The surface covered by the nanobody was the exposed edge of a β-strand near the N-terminus of a cupin domain-containing protein from Chryseobacterium, together with the neighbouring strands and loops. The binding effects described here were predictions from computer-modelled interfaces, and neither structures nor outcomes were measured.

Target sequence: MGKSYLAPLTSNKDVNVPLSNVTFEPGCRNNWHSHTGGQLLIVVGGEGLYQERGKPVRRLKPGDIVEIAPNVEHWHGATADNWFSHLATNGNPQTNQNIWLEAVSDEEFAEANKK

Starting nanobody, numbered sequentially rather than by an antibody scheme: QVQLVESGGGLVQAGGSLRLSCAASGRTSSLDAMGWFRQAQGKEREFVATIAFGAGMDYYTNSVKGRFTISRDDATNTVYLQMNSLKPEDTAIYYCAARSRGRNGYAFYPENYDYWGQGTQVTVSS

Folding the sequences together gives this model.
């Protein structure tokens, strides 16, 4: 749900670590999903929310690193009140697949925003 | 497979607006993203905006923040790019692109899209 902004940060295929910056407008979040290769998020600005299926929400701040294991269902996005910006790279970038699931409802999102 | 037909380009003064349309036909149920790229004279094709159907999100390049909005009409399989506050640097050929399910890679790389329209010229005069 919502608008995000993508900036590719790397282009050297010999390094083989495709890195991008992703910025979420306040209230913006992706659907539940998993990555077959896993993913690293490196928080560089704003305030974010991250949640794995069946676990509590984690608030994210600049400097935080999220290691997302292969096939773990999760979502992430900005808080209701603040922009959120992170760098991202997927493990096994040549073979990684993203498996998209249901939306994060307004009710789930409101609950996730509670401090 | 999938055919993409753009429309809505033209000549407009700086500060003006245009709305681009991209009608998709054929096996459109096989797609997981549709979006817009642009190519200015003498430059490489660059990402503008994409609707990622699975992610539930719209992605934009930074230079169009607050000015462009991408949207989709599922009933007509049509994607729109509403372009407001146009600047001379927005002058380019705008291409509609679509990506099949199962493709890897980031939405901002043209090589990750399987289907392309013929392009529509947008010219913004100062």
């Amino acid at each position: 749900m919502g608008k995000s902004y993508l900036a590719p940060l790397t282009s050297n295929k010999d390094v083989n670590v495709p890195l991008s910056n992703v910025t979420f407008e306040p209230g913006c979040r992706n659907n539940w999903h998993s990555h077959t290769g896993g993913q690293l998020l490196i928080v560089v600005g704003g305030e974010g929310l991250y949640q794995e299926r069946g676990k509590p929400v984690r608030r994210l701040k600049p400097g935080d690193i999220v290691e997302i294991a292969p096939n773990v269902e999760h979502w992430h996005g900005a808080t209701a009140d603040n922009w959120f910006s992170h760098l991202a790279t997927n493990g096994n970038p040549q073979t990684n697949q993203n498996i998209w699931l249901e939306a994060v409802s307004d009710e789930e999102f409101a609950e996730a925003n509670k401090k | 497979q999938v055919q993409l037909v753009e429309s809505g380009g033209g000549l407009v003064q700086a500060g003006g607006s245009l709305r681009l349309s991209c009608a998709a036909s054929g096996r459109t149920s096989s797609l997981d993203a549709m979006g817009w790229f642009r190519q200015a004279q003498g430059k490489e094709r660059e990402f503008v905006a994409t609707i990622a159907f699975g992610a539930g999100m719209d992605y934009y390049t930074n230079s169009v923040k607050g000015r462009f909005t991408i949207s989709r009409d599922d009933a007509t399989n049509t994607v729109y790019l509403q372009m407001n506050s146009l600047k001379p640097e927005d002058t380019a050929i705008y291409y509609c692109a679509a990506r099949s399910r199962g493709r890897n890679g980031y939405a901002f790389y043209p090589e990750n899209y399987d289907y392309w329209g013929q392009g529509t010229q947008v010219t913004v005069s100062s």

At the start, binder CDR2 and framework residue Y60 lay along the target's N-terminal strand, with backbone hydrogen bonds to target M1, G2, S4 and L6. Binder M57 nestled among target S4, F24, C28, R29 and N30, while CDR3 reached across to target P8, P18 and S20. Each step was built on the best design so far, called the reference, and compared with it. All swaps were in the binder.

The first step was F108D in CDR3, where the phenylalanine had rested on target L6, P8 and S20. The mutation was predicted to compromise affinity severely, and no reliable bound arrangement emerged. In this setting, a small charged group probably could not make up for the ring's nonpolar contact. The starting design remained the reference.

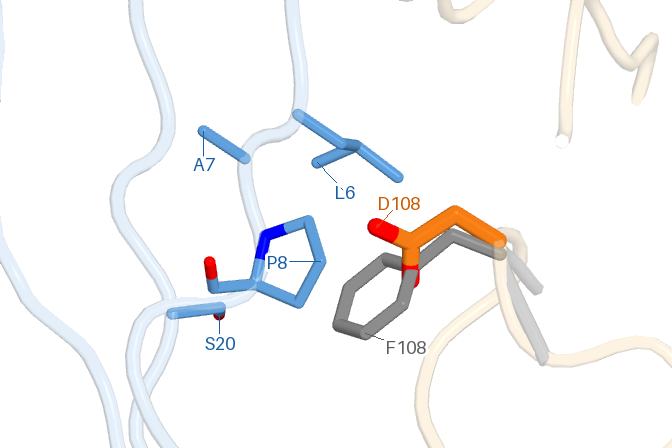
F108D laid onto the earlier design's pose near target L6, P8 and S20, with the old side chain gray, the new one orange and target residues blue. Each close-up shows one of several predicted models, with close polar atoms joined by dashes; a bond that most other predictions lack is treated as absent in the text.

Next came D58E in CDR2. The aspartate's backbone had hydrogen-bonded to target G2 and S4. Swapped into the reference, the change boosted predicted binding. E58 kept the backbone pairing and added contact with target K3, although binder M57 let go of target R29 and binder K65 of target W83. The longer acid may have reached the lysine more easily, but no salt bridge appeared. D58E was carried forward.

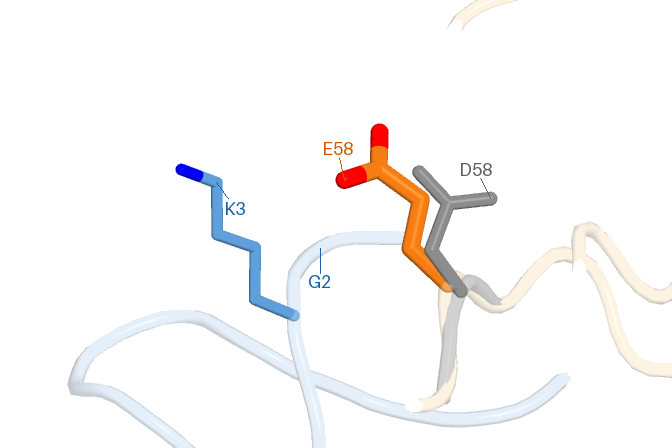
D58E beside target G2 and K3.

The following step combined A55P and Y59V in CDR2 with Y106F in CDR3. A55 had made a backbone hydrogen bond with target N31 and touched W100, Y59 had lain on target S4 and L6, and Y106 had contacted target P18 and hydrogen-bonded to its backbone. Applied to the reference, the set strongly disfavored computed binding, leaving no dependable pose. Proline restricts the backbone and lacks an amide hydrogen, and phenylalanine lacks tyrosine's hydroxyl, but neither could be singled out. The set was dropped.

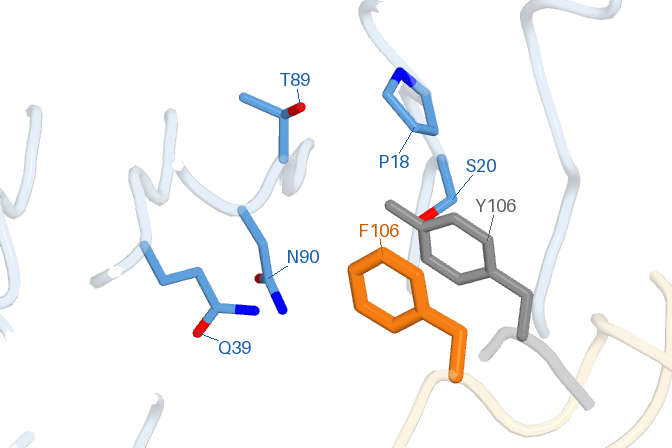
Y106F among target P18, S20, Q39, T89 and N90.

F53L and Y59G in CDR2 were then tried with N104Y in CDR3. F53 had only grazed target N31, Y59 had covered target S4 and L6, and N104 had touched target Q97 and hydrogen-bonded to the backbone of N98. Against the reference, the variant lost heavily on predicted affinity and could not be placed with confidence. Glycine may have loosened the paired strand, or tyrosine crowded the target near Q97. None of the swaps was kept.

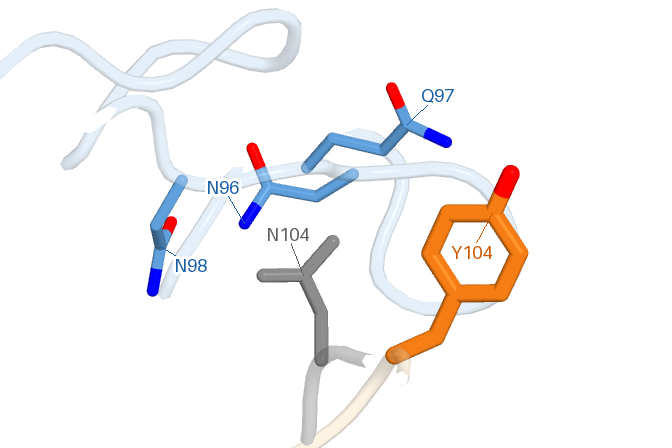
N104Y laid onto the earlier design's pose beside target N96, Q97 and N98.

The next step joined Y59Q, Y106L and F108D. The outgoing rings had touched target S4 and L6 (Y59), P18 (Y106), and L6, P8 and S20 (F108). Together the mutations were predicted to boost affinity, and the variant became the reference.

Q59 stayed on target L6, and L106 spread across target P18, L19, S20 and A88, a largely nonpolar patch suited to leucine. D108 retained contact with target L6 and P8 and hydrogen-bonded to S20. Binder Y109 gained contact with target P8 and a hydrogen bond to T10, and binder M57 regained target R29. Meanwhile, binder E58 left target K3, and binder N104 lost target Q97 and its hydrogen bond to N98. Since F108D alone had fared badly, its effect seemed to depend on the surrounding residues. Smaller side chains may have let CDR3 settle differently, though no single swap could take the credit.

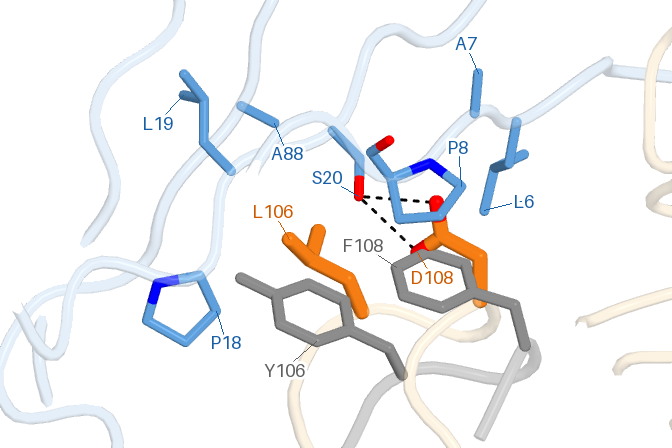
Y106L and F108D against target L6, P8, P18, L19, S20 and A88.

D108N then replaced the acid that touched target L6 and P8 and hydrogen-bonded to S20. Swapped into the reference, the amide sharply impaired modelled binding. N108 still reached target L6 and S20 but lost P8. Farther off, binder A55 lost target N31 and W100, and binder G56 lost M1, despite new hydrogen bonds from binder Q59 and N104. The carboxylate may have helped seat the whole binder, although the local contacts did not explain so large an effect. D108 stayed.

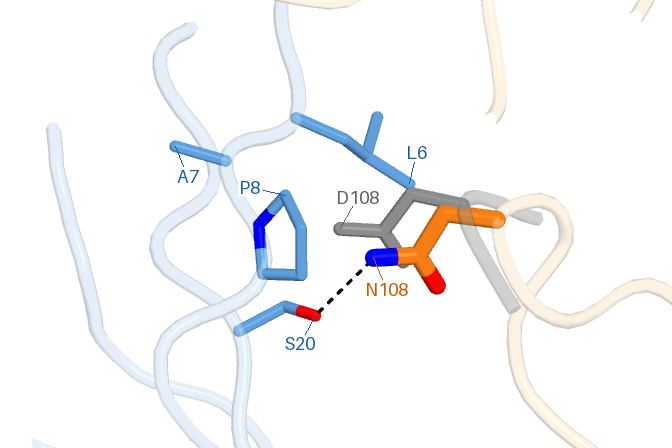
D108N near target L6, A7, P8 and S20.

Y109D altered the adjacent CDR3 residue, which had lain on target P8, P18 and L19 and hydrogen-bonded to T10 and L19. Applied to the reference, the swap was predicted to disfavor binding greatly. D109 formed a salt bridge with target K13 but gave up the tyrosine's contacts, and binder L106 slipped off target P18. One ion pair was probably poor compensation for a ring that supplied both packing and hydrogen bonds. Y109 was retained.

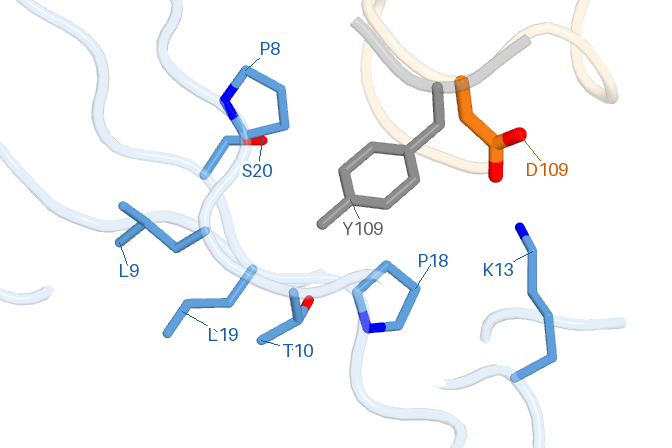
Y109D near target P8, T10, K13, P18 and L19.

G56S in CDR2 was next combined with N104S and L106I. G56 had made a backbone hydrogen bond with target M1, N104 had touched target N98, and L106 had covered target P18, L19, S20 and A88. Against the reference, this variant lost by a wide margin on computed affinity. S56 merely brushed target G2, S104 hydrogen-bonded to target N96, and I106 held only target S20 and A88. Binder A55 switched its backbone bond from target N31 to M1, and binder M57 lost target F24. A shifted CDR2 turn and isoleucine's poorer coverage were both plausible causes. The reference was unchanged.

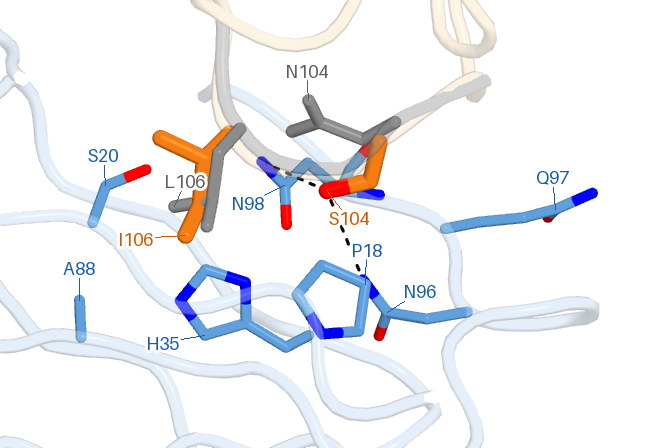
L106I and N104S with target P18, S20, A88, N96 and N98.

Q59M changed a CDR2 side chain that leaned on target L6. The mutation was predicted to spare affinity, leaving it about the same. M59 touched L6 just as glutamine had, suggesting that a flexible chain of this length served whether or not its tip was polar. Q59 stayed in the reference.

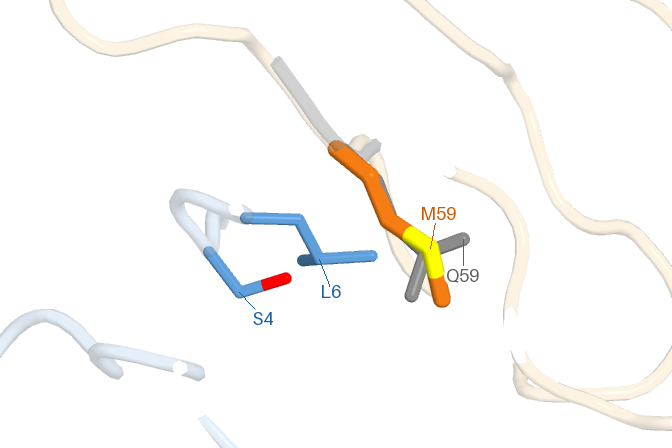
Q59M beside target S4 and L6.

A55I, M57Q and N104H followed together. A55 had contacted target N31 and W100, M57 had sat among target S4, F24, C28, R29 and N30, and N104 had touched target N98. Swapped into the reference, they badly impaired predicted binding. I55 still touched N31 and W100, but its backbone bond moved from N31 to target M1. Q57 hydrogen-bonded to S4 and N30 and kept C28 while losing F24 and R29, and H104 paired with the backbone of target N96. The new polar bonds may not have repaid methionine's lost packing, though the swaps were not separated. All were discarded.

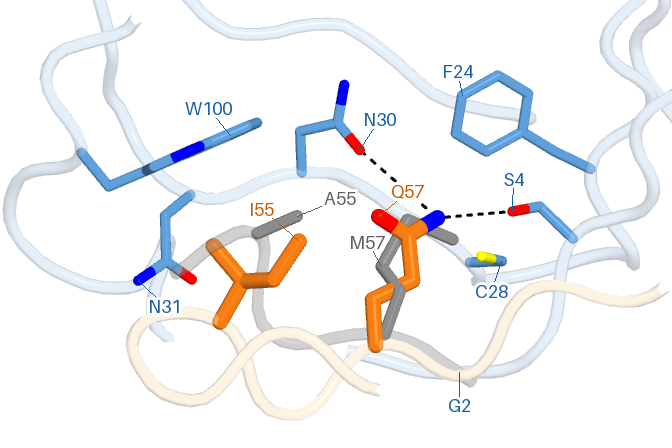
M57Q and A55I among target S4, F24, C28, N30, N31 and W100.

D108Q put a longer, neutral side chain where aspartate had met target L6, P8 and S20. Applied to the reference, it strongly disfavored modelled binding, and no trustworthy complex resulted. As with asparagine, the missing charge may have mattered, here perhaps compounded by extra length. D108 was kept.

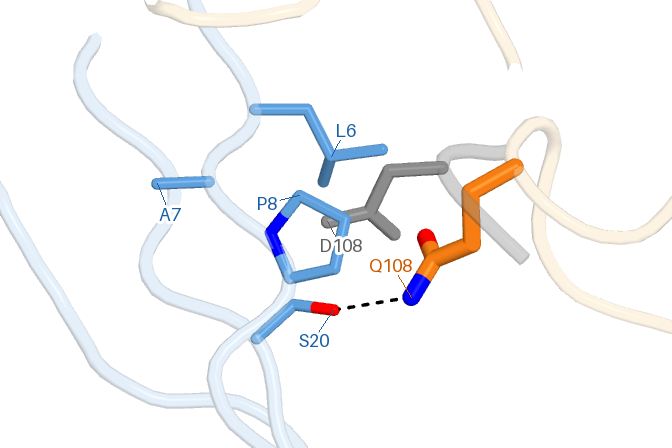
D108Q near target L6, A7, P8 and S20.

Another step combined A55W with G102Y and Y109F in CDR3. A55 had met target N31 and W100, G102 had skimmed target Q97 and N98, and Y109 had engaged target P8, T10, P18 and L19. Against the reference, the variant lost heavily on expected affinity. The binder adopted a different pose: W55 lay along target T10, S11, K13 and N16 to P18, F109 touched target M1, and Y102 found no stable partner. Tryptophan may have been too bulky for the original site, and the loss of the Y109 hydroxyl may have contributed. These swaps were not adopted.

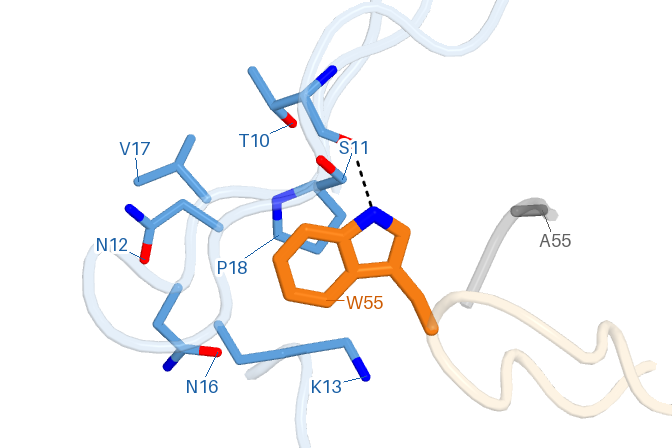
A55W near target T10, S11, K13, N16, V17 and P18, with the old binder laid onto the new pose.

D32Y in CDR1 was then tried with M57L and D108T. D32 had made only glancing contact with target W100, M57 had filled the site by target F24 and C28, and D108 had hydrogen-bonded to target S20 beside L6 and P8. The mutations were predicted to compromise affinity severely and gave no convincing pose. Leucine may have fitted less well than flexible methionine, and threonine again removed the charge at 108, but the cause remained unresolved. The reference stood.

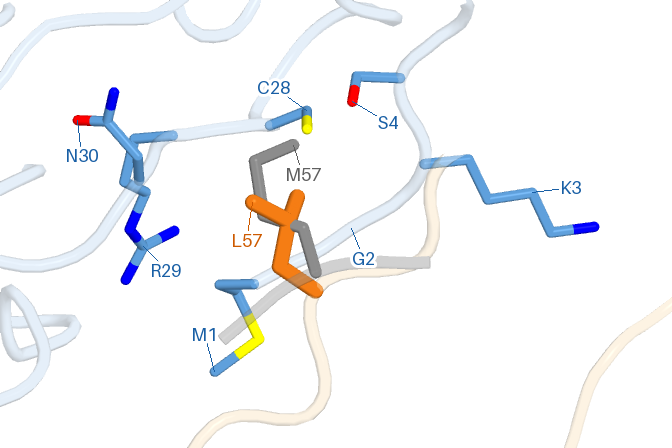
M57L among target S4, C28, R29 and N30.

D108A trimmed the side chain facing target L6, P8 and S20 to a methyl group. Swapped into the reference, it greatly impaired computed binding. A108 kept L6 and P8 but lost the S20 hydrogen bond, while binder G54 and A55 released target N31 and A55 also left W100. That bond alone was unlikely to explain aspartate's advantage, since asparagine had kept it and also fared badly. Charge and short reach together seemed to matter, and D108 remained.

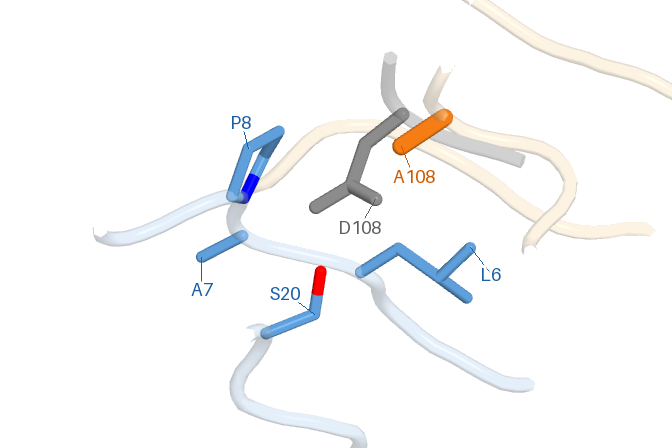
D108A near target L6, A7, P8 and S20.

G54N added a side chain to the CDR2 turn, where glycine's backbone had hydrogen-bonded to target N31. Applied to the reference, it was predicted to disfavor binding strongly. N54 made no lasting contact, binder A55 lost target N31 and W100, and binder G56 lost M1. The turn probably depended on glycine's small size or backbone freedom. The swap was rejected.

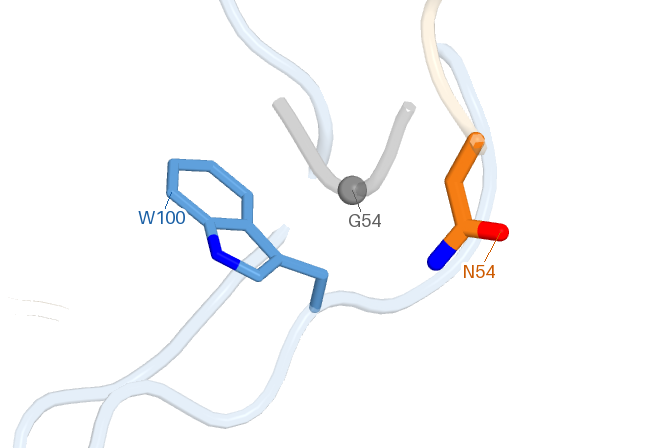
G54N near target W100.

The best design overall carried D58E, Y59Q, Y106L and F108D. It had a confidently modelled interface and was predicted to bind far better than the start.

Final sequence: QVQLVESGGGLVQAGGSLRLSCAASGRTSSLDAMGWFRQAQGKEREFVATIAFGAGMEQYTNSVKGRFTISRDDATNTVYLQMNSLKPEDTAIYYCAARSRGRNGLADYPENYDYWGQGTQVTVSS

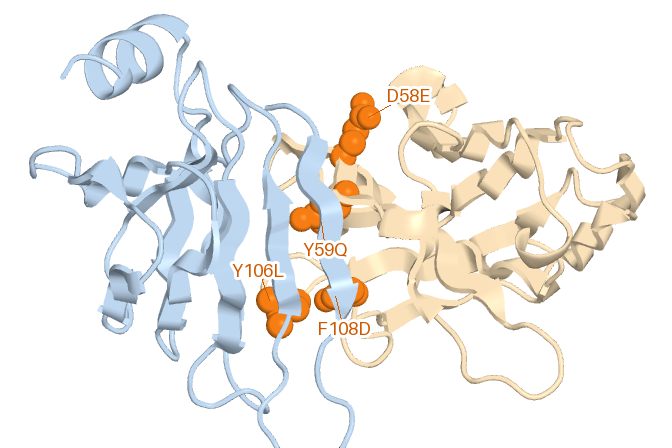
The whole final complex, with the target pale blue, the binder pale orange and side chains that differ from the start as orange spheres.

The predictions favored a binder that paired its backbone with the target's N-terminal strand through positions 58 and 60, with glutamate preferred to aspartate at 58. They favored a compact G54, A55, G56 turn against target N31, W100 and M1, and methionine at 57 by target F24 and C28, although only G54 in this group was tested alone. Position 59 accepted glutamine or methionine over target L6.

In CDR3, the favored combination was leucine at 106 on the target's P18, L19 and A88 patch, aspartate at 108 by target S20, and tyrosine at 109 across target P8, T10 and L19, with binder E111 forming a salt bridge to target K13. The changes to avoid, by these predictions, were adding bulk to the CDR2 turn, introducing D108 without its accompanying swaps, neutralizing it once in place, and trading the Y109 ring for a charge.